Engineer: How does a small helical binder cover a patch that mixes exposed hydrocarbon and aromatic rings with charged side chains and bare loop backbone? That is the problem posed by this HigA family addiction module antidote protein from Roseococcus.

The target sequence is MEPFLPRRPLRTPGEVLAHLFMAPLGLSGKRLAAELGVPRSRVTDILHGARGITARTAILLGQRFGNSPEFWLRLQMYHDLAVARRAMTPPPMPRPAPRPEIRLAAPPAG

The starting 67-residue minibinder is SRKERRIIMIKRRKRVFEKKKERLEREVERLKREGDEEEAERVEDTVDFLEYLLIVAEMLLEDVKSQ

Backbone model:
């Protein structure tokens, strides 16, 4: 980890997919991609945090795992906001700004 | 029912994360006592990740219950 990086890498929806959904089922990225009807690289990129979850992918994941597409899109939304807030926080040395980054918000009622 | 089975599975997964988190928190304390701060920081990152997964599992429970 870089010694001058003051913040942890932000958590991604792909990490949730891997640890909360795929791991309990022993489900590989290859198998999931086949089940969703999408290219293997699409799933691999999501799992590694290189690609976000689109509305179409959220629908496919909800169908496969029995949860709402909105669940996946909320994870993506929280991730996008965290990324933007971090990018909008000035470096600590130029001026003393409050940290605008907020822990993940509680999910809305579904 | 199918909804009830999903809730049970999510709760089971939460318990797995809770038990692992508790074990790793004790490991962090041991590593700090031994002066191994670099490994303690790596284990603390895993503890932080488990805390995040527990928050998300609660979100998932609410999502499934509202269906």
């Amino acid at each position: 980890m870089e010694p001058f990086l003051p913040r942890r890498p932000l958590r991604t929806p792909g990490e949730v997919l891997a640890h909360l959904f795929m791991a309990p089922l022993g489900l590989s990225g290859k198998r999931l991609a086949a089940e969703l009807g999408v290219p293997r690289s699409r799933v691999t990129d999501i799992l590694h945090g290189a690609r976000g979850i689109t509305a179409r992918t959220a629908i496919l994941l909800g169908q496969r795992f029995g949860n709402s597409p909105e669940f996946w899109l909320r994870l993506q939304m929280y991730h996008d906001l965290a990324v933007a807030r971090r990018a909008m926080t000035p470096p600590p040395m130029p001026r003393p700004a409050p940290r605008p980054e907020i822990r993940l918000a509680a999910p809305p009622a579904g | 029912s199918r909804k009830e089975r999903r809730i049970i599975m999510i709760k089971r997964r939460k318990r797995v994360f809770e038990k692992k988190k508790e074990r790793l928190e004790r490991e962090v304390e041991r590593l700090k006592r031994e002066g191994d701060e670099e490994e303690a920081e790596r284990v603390e990152d895993t503890v932080d990740f488990l805390e995040y997964l527990l928050i998300v599992a609660e979100m998932l429970l609410e999502d499934v219950k509202s269906q």

Analyst: The structures and outcomes here are all computed predictions about the interface, not measurements. The target offers helical surfaces around Val16, Leu20 and Phe71, bordered by loops carrying Arg8, Arg11 and Ser68. The binder meets them mostly with its second helix.

Engineer: Take Glu44Trp+Phe49Glu on that helix. Binder Glu44 grazes target Arg8, while Phe49 rests against target Arg11, Glu15 and His19. Is this a predicted downgrade?

Analyst: Yes, a large one, with no reliable binding pose. An acid near target Glu15 may be repelled, though the bulky tryptophan could also contribute.

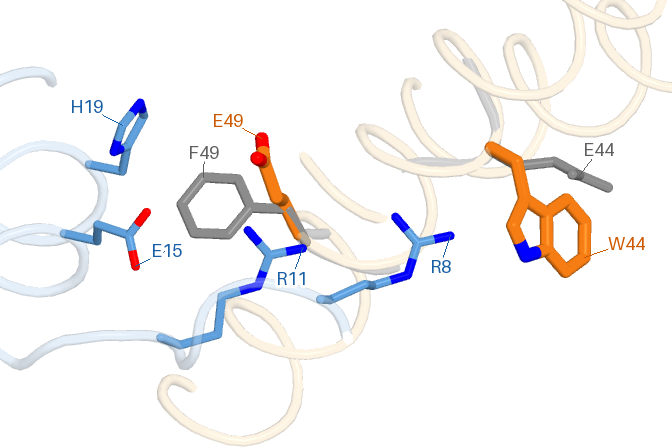
Phe49Glu and Glu44Trp overlaid on the earlier pose near target Arg8, Arg11, Glu15 and His19, with old side chains gray, new ones orange and target residues blue. Dashes in these pictures mark polar contacts in a single prediction; only those that persist from model to model count as bonds in the text.

Engineer: In Arg6Met+Leu53Lys, the first-helix Arg6 being replaced hydrogen-bonds to the target's Gly66 backbone, and Leu53 touches target His19. What affinity change is expected?

Analyst: A large decrease. Met6 reaches target Phe21 and Phe65, and Lys53 still meets His19, but the binder shifts and its Asp45 loses a salt bridge to target Arg11. Putting a charge into the packed face at 53 is a plausible cost.

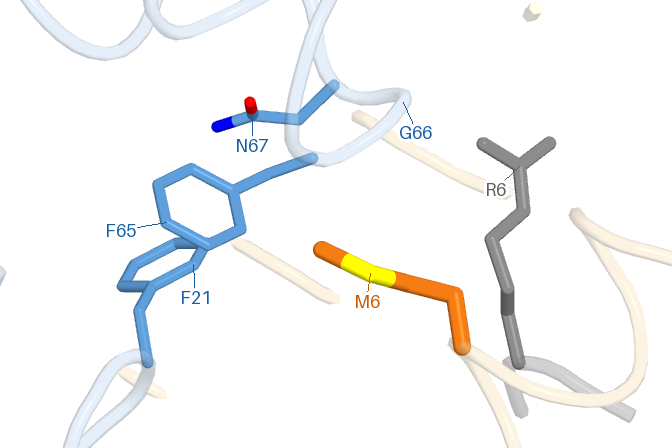
Arg6Met beside target Phe21, Phe65, Gly66 and Asn67.

Engineer: What about Asp45Trp+Tyr52Leu? Asp45 pairs with target Arg8 and Arg11, and Tyr52 lies against target Arg11 and Val16. Is the predicted effect positive, negative or null?

Analyst: Strongly negative. Trp45 covers target Arg8, Pro9 and Arg11 but cannot form salt bridges, while Leu52 no longer reaches Val16. Either loss could matter.

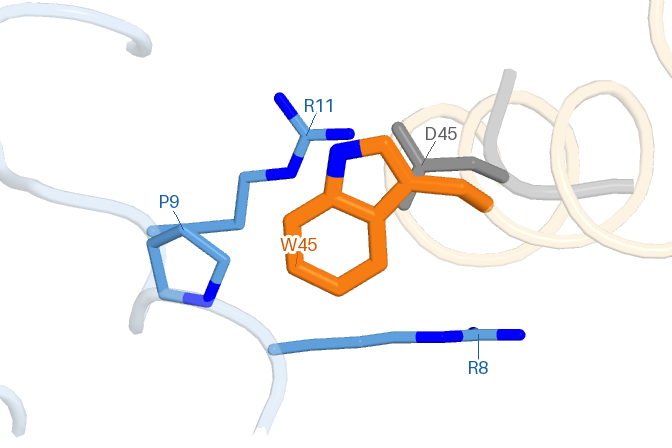
Asp45Trp beside target Arg8, Pro9 and Arg11.

Engineer: Consider Glu44Lys+Asp63Asn. Glu44 brushes target Arg8, while Asp63 hydrogen-bonds to target Ser68, touches Phe71 and pairs with Arg74. Does the prediction fall below the running best?

Analyst: Yes, far below. Asn63 keeps the Ser68 bonds but loses Phe71 and Arg74, Lys44 finds no stable partner, and the pose moves. Removing acids opposite an arginine-rich surface may be responsible.

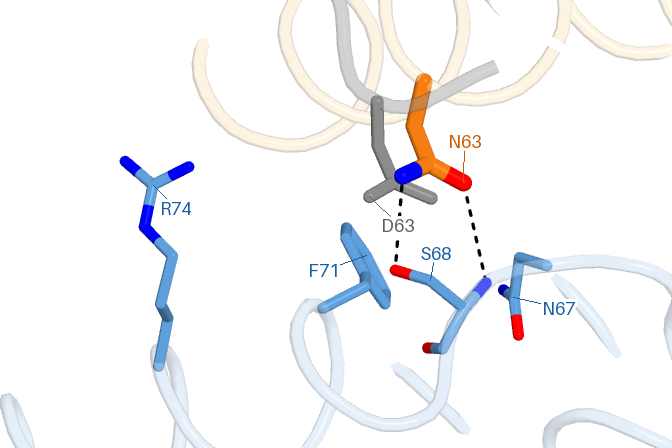
Asp63Asn near target Asn67, Ser68, Phe71 and Arg74.

Engineer: Phe49Ala+Leu60Phe replaces the ring against target Arg11, Glu15 and His19, and the leucine among target Leu20, Phe21, Asn67 and Phe71. What should happen to affinity?

Analyst: It is predicted to drop sharply. Ala49 only skims Arg11, Phe60 loses Leu20, and the binder shifts. Alanine may fill too little space, or phenylalanine too much.

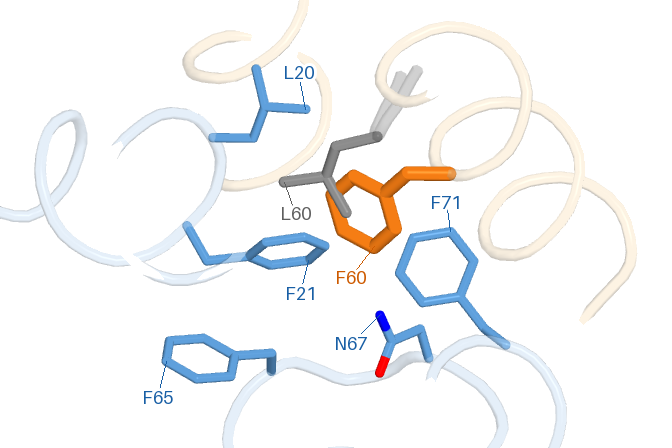
Leu60Phe among target Leu20, Phe21, Phe65, Asn67 and Phe71.

Engineer: Arg6Ser+Arg13Leu changes the first helix, where Arg6 bonds to target Gly66 and Arg13 touches target Pro24. Is the computed effect positive, negative or null?

Analyst: Positive, and both mutations enter the running best. Ser6 has no lasting contact, but Leu13 touches target Leu20 as well as Pro24, and binder Val56 also gains Leu20. Leucine probably suits this nonpolar patch better than arginine, although its contribution is not isolated.

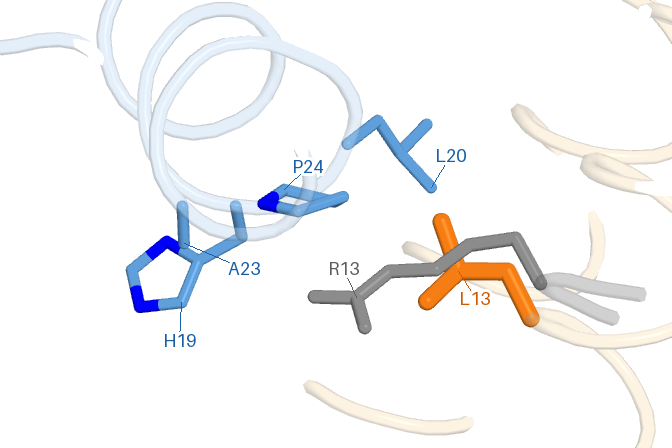
Arg13Leu near target His19, Leu20, Ala23 and Pro24.

Engineer: From there, take Leu13Ile+Leu60Ile. Leu13 covers target Leu20 and Pro24, and Leu60 now meets target Phe21, Asn67 and Phe71. Is that a predicted downgrade?

Analyst: Yes. Ile13 loses Leu20, Ile60 trades Asn67 for Leu20, and the pose changes. Isoleucine branches closer to the backbone, so shape may matter even when hydrophobicity is similar.

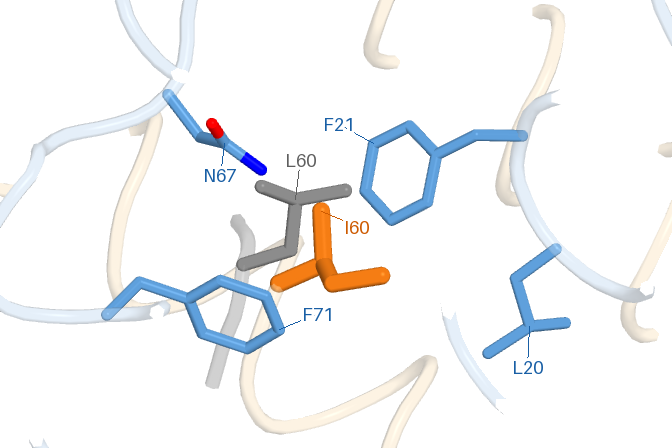
Leu60Ile among target Leu20, Phe21, Asn67 and Phe71.

Engineer: In the running best, binder Ile8 has no regular target contact and Asp45 only grazes target Arg8. What change is expected from Ile8Arg+Asp45Asn?

Analyst: None to speak of, so neither is kept. Binder Arg8 stays uninvolved, and Asn45 brushes target Arg11. The charge at 45 appears dispensable in this pose.

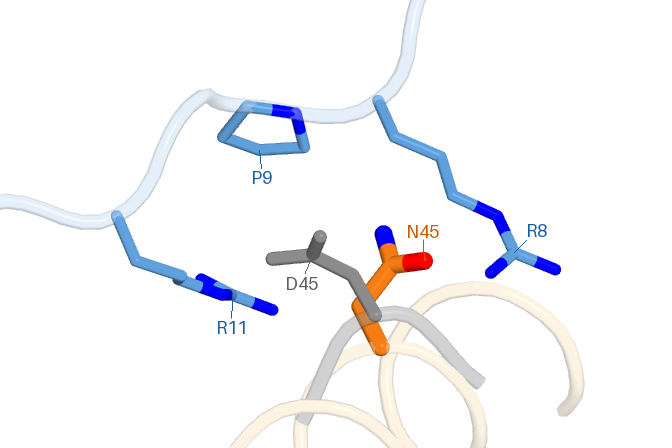
Asp45Asn beside target Arg8, Pro9 and Arg11.

Engineer: Now Phe49Leu+Val56Ala. Phe49 contacts target Arg11, Glu15 and His19, while Val56 contacts target Val16, Leu20, Phe71 and Leu75. Which way does predicted affinity go?

Analyst: Up, and both join the running best. Leu49 retains Arg11 and Glu15, and Ala56 touches just Val16. Meanwhile binder Glu44 and Asp48 gain salt bridges to target Arg8 and Arg11 respectively, though Leu13 loses Leu20. Smaller side chains may let the helix settle into better charge pairing.

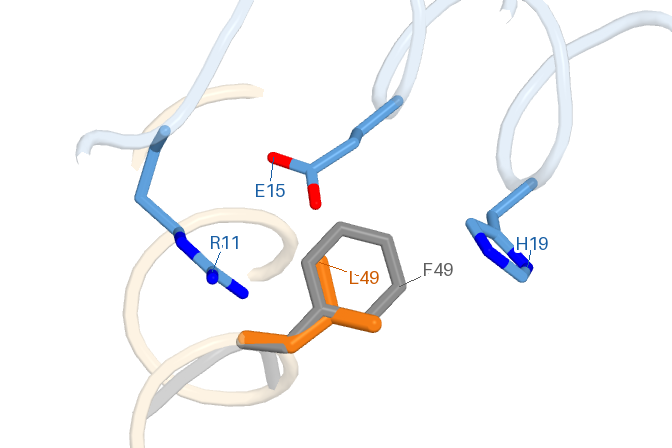
Phe49Leu near target Arg11, Glu15 and His19, with the old binder overlaid on the new pose.

Engineer: Ser6Arg+Ile55Glu changes binder residues that make no consistent target contact. Should we expect a downgrade?

Analyst: No, essentially a lateral move, and it is not adopted. Arg6 hydrogen-bonds to the backbone of target Phe65 and Gly66, while Glu55 finds no partner. Such exposed bonds may gain little over bonds to water.

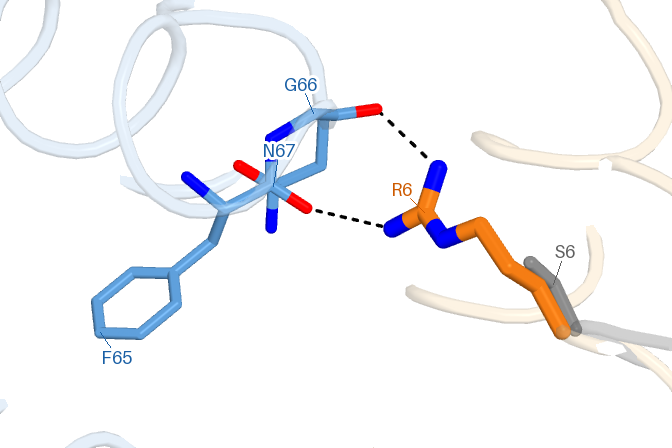
Ser6Arg beside target Phe65, Gly66 and Asn67.

Engineer: Glu44 now pairs with target Arg8, and Leu49 leans on target Arg11 and Glu15. What affinity change is expected for Glu44Gln+Leu49Glu?

Analyst: A decrease. Gln44 loses the salt bridge, and binder Asp48 switches its pairing from Arg11 to Arg8. Glu49 hydrogen-bonds to target His19 but sits close to Glu15, suggesting repulsion, as suspected for the earlier glutamate here.

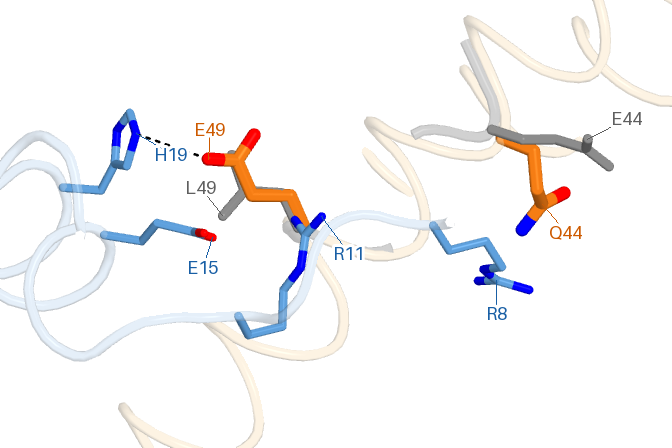
Leu49Glu and Glu44Gln near target Arg8, Arg11, Glu15 and His19.

Engineer: Glu44Leu+Ala56Leu replaces that same partner of target Arg8, along with the alanine against target Val16. Is the modelled effect positive, negative or null?

Analyst: Strongly negative, and no dependable pose emerges. A salt bridge is forfeited, and leucine may overcrowd a position that accommodates alanine or valine.

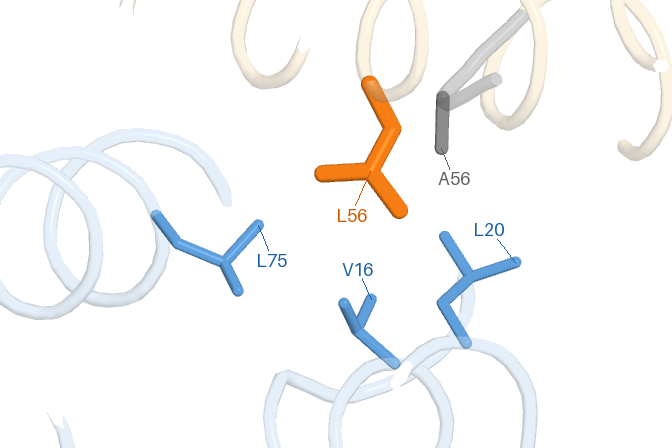
Ala56Leu near target Val16, Leu20 and Leu75.

Engineer: Take Tyr52Phe+Glu62Lys. Tyr52 lies on target Arg11, Thr12 and Val16 and hydrogen-bonds to the Thr12 backbone, while Glu62 has no steady partner. Is this a predicted step down?

Analyst: No, it is about level, and the running best stays. Phe52 preserves the packing without the hydrogen bond, and Lys62 remains unengaged. The ring seems more important than the hydroxyl.

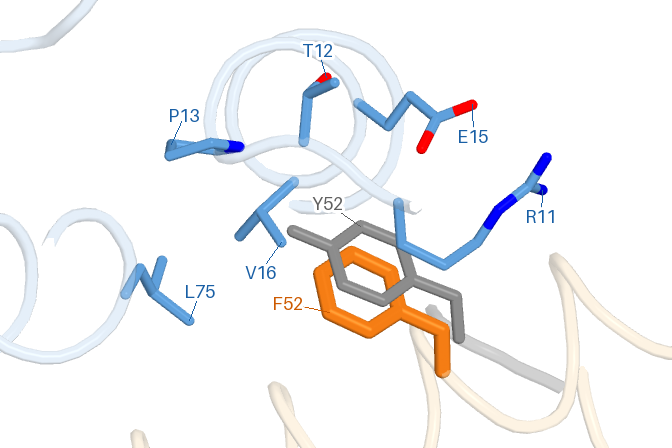
Tyr52Phe among target Arg11, Thr12, Pro13, Glu15, Val16 and Leu75.

Engineer: At the binder's tail end, Asp63 hydrogen-bonds to target Ser68, including its backbone, and Gln67 to the target's Gly66 backbone. What is expected of Asp63Ile+Gln67Asn?

Analyst: A large loss of predicted affinity, without a trustworthy pose. Isoleucine's side chain cannot hydrogen-bond and asparagine has less reach than glutamine, so this end may lose its anchoring.

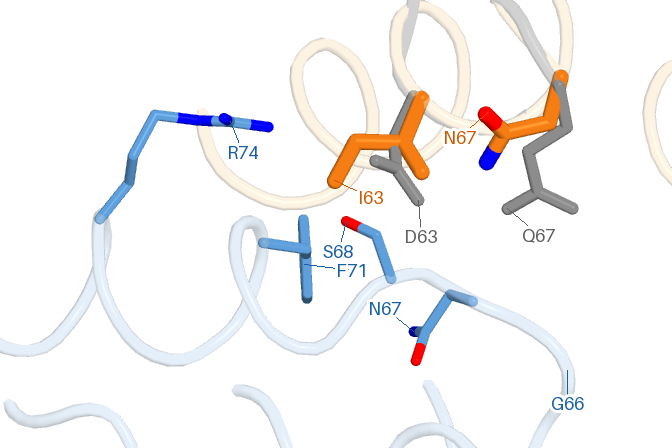
Asp63Ile and Gln67Asn overlaid on the earlier pose near target Gly66, Asn67, Ser68, Phe71 and Arg74.

Engineer: In Glu44Arg+Asp48Glu, the outgoing Glu44 pairs with target Arg8, and Asp48 touches Arg8 while pairing with target Arg11. Is the predicted effect positive, negative or null?

Analyst: Essentially null, so neither carries forward. Arg44 lies against Arg8 despite their like charges, and Glu48 takes over the salt bridge to it. One acid can apparently cover for another.

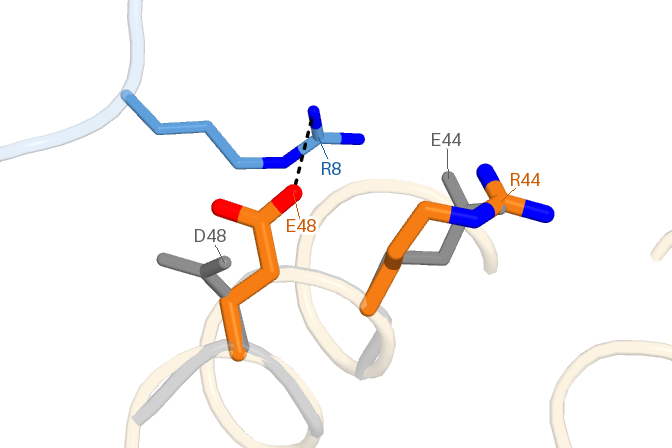
Asp48Glu and Glu44Arg beside target Arg8, with the old binder overlaid on the new pose.

Engineer: With Glu58Leu+Leu60Thr, Glu58 starts without a stable contact, whereas Leu60 nestles against target Phe21, Asn67 and Phe71. Is a downgrade predicted?

Analyst: Yes, a severe one, and the binder cannot be placed with confidence. Small, polar threonine probably fills this aromatic hollow poorly, though an effect of Leu58 cannot be excluded.

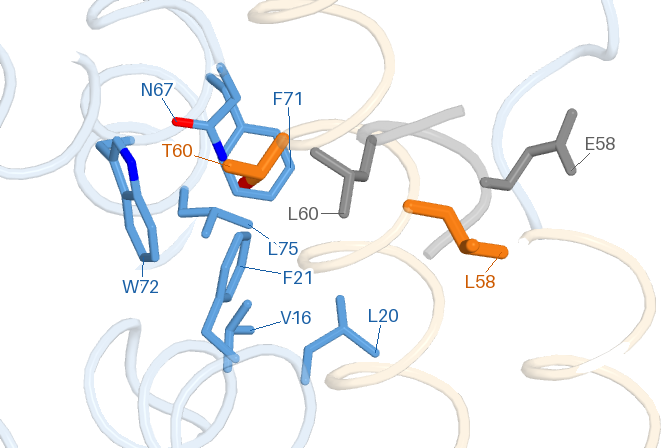
Leu60Thr and Glu58Leu overlaid on the earlier pose near target Val16, Leu20, Phe21, Asn67, Phe71, Trp72 and Leu75.

Engineer: Phe17Trp+Tyr52Gln replaces a first-helix ring on target Leu20 and the ring spanning target Arg11, Thr12 and Val16. What is the expected affinity change?

Analyst: A large decrease. Trp17 adds target His19, but Gln52 holds only Arg11, and the shifted binder loses the Glu44 salt bridge. This fits a need for a ring at 52, as with the earlier leucine, although tryptophan's bulk may contribute.

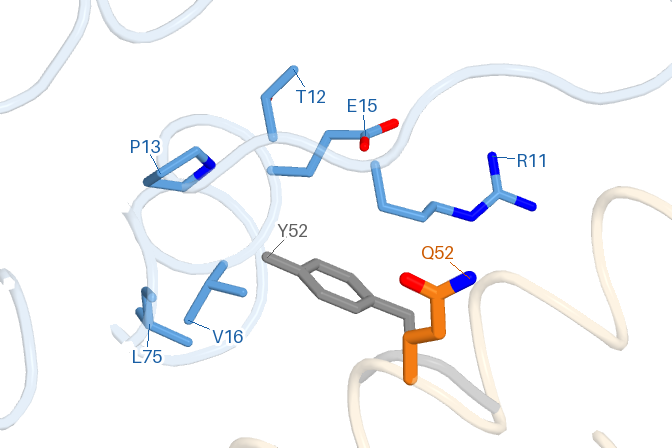
Tyr52Gln among target Arg11, Thr12, Pro13, Glu15, Val16 and Leu75.

Engineer: And Leu60Met+Glu62His, given Leu60 against target Phe21, Asn67 and Phe71, and Glu62 unpartnered? Which way does the prediction go?

Analyst: Down. Met60 keeps both rings but loses Asn67, binder Met59 loses target Tyr78, and His62 makes no lasting contact. Since lysine at 62 appears tolerated, a poorer fit at 60 is the likelier cause.

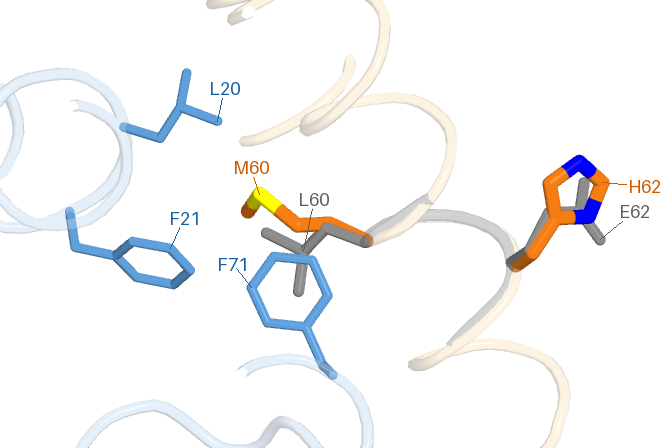
Leu60Met near target Leu20, Phe21 and Phe71, with the old binder overlaid on the new pose.

Engineer: Which design is best overall?

Analyst: Arg6Ser+Arg13Leu+Phe49Leu+Val56Ala, which has a confidently modelled interface and is predicted to bind far better than the start.

Its sequence is SRKERSIIMIKRLKRVFEKKKERLEREVERLKREGDEEEAERVEDTVDLLEYLLIAAEMLLEDVKSQ

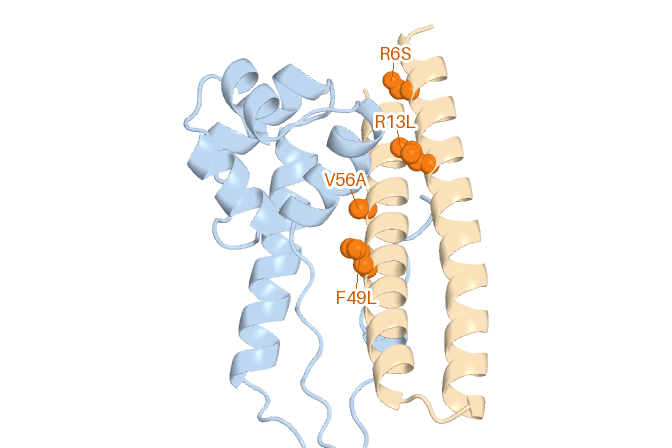
The final complex, with the target pale blue, the binder pale orange and side chains that differ from the start as orange spheres.

Engineer: So what does this target want from a binder?

Analyst: The predictions favor a fitted nonpolar face with polar ends, though paired mutations leave individual contributions uncertain. On the binder's first helix, Leu13 and Phe17 cover target Pro24 and Leu20. On the second, the preferences are leucine at 49, an aromatic ring at 52, leucine at 53, a small residue at 56 and leucine at 60, with Met59 lying across target Phe71, Arg74, Leu75 and Tyr78.

At one end, acids among binder positions 41, 44 and 48 pair with target Arg8 and Arg11, with some freedom in their arrangement. At the other, Asp63 and Gln67 hydrogen-bond to target Ser68 and Gly66. The predictions argue against an acid at 49, lysine at 53, bulk at 56, losing the ring at 52 or replacing Asp63. They also favor keeping Leu60, since every design that replaces it fares worse, whether the substitute is larger, smaller or just differently shaped.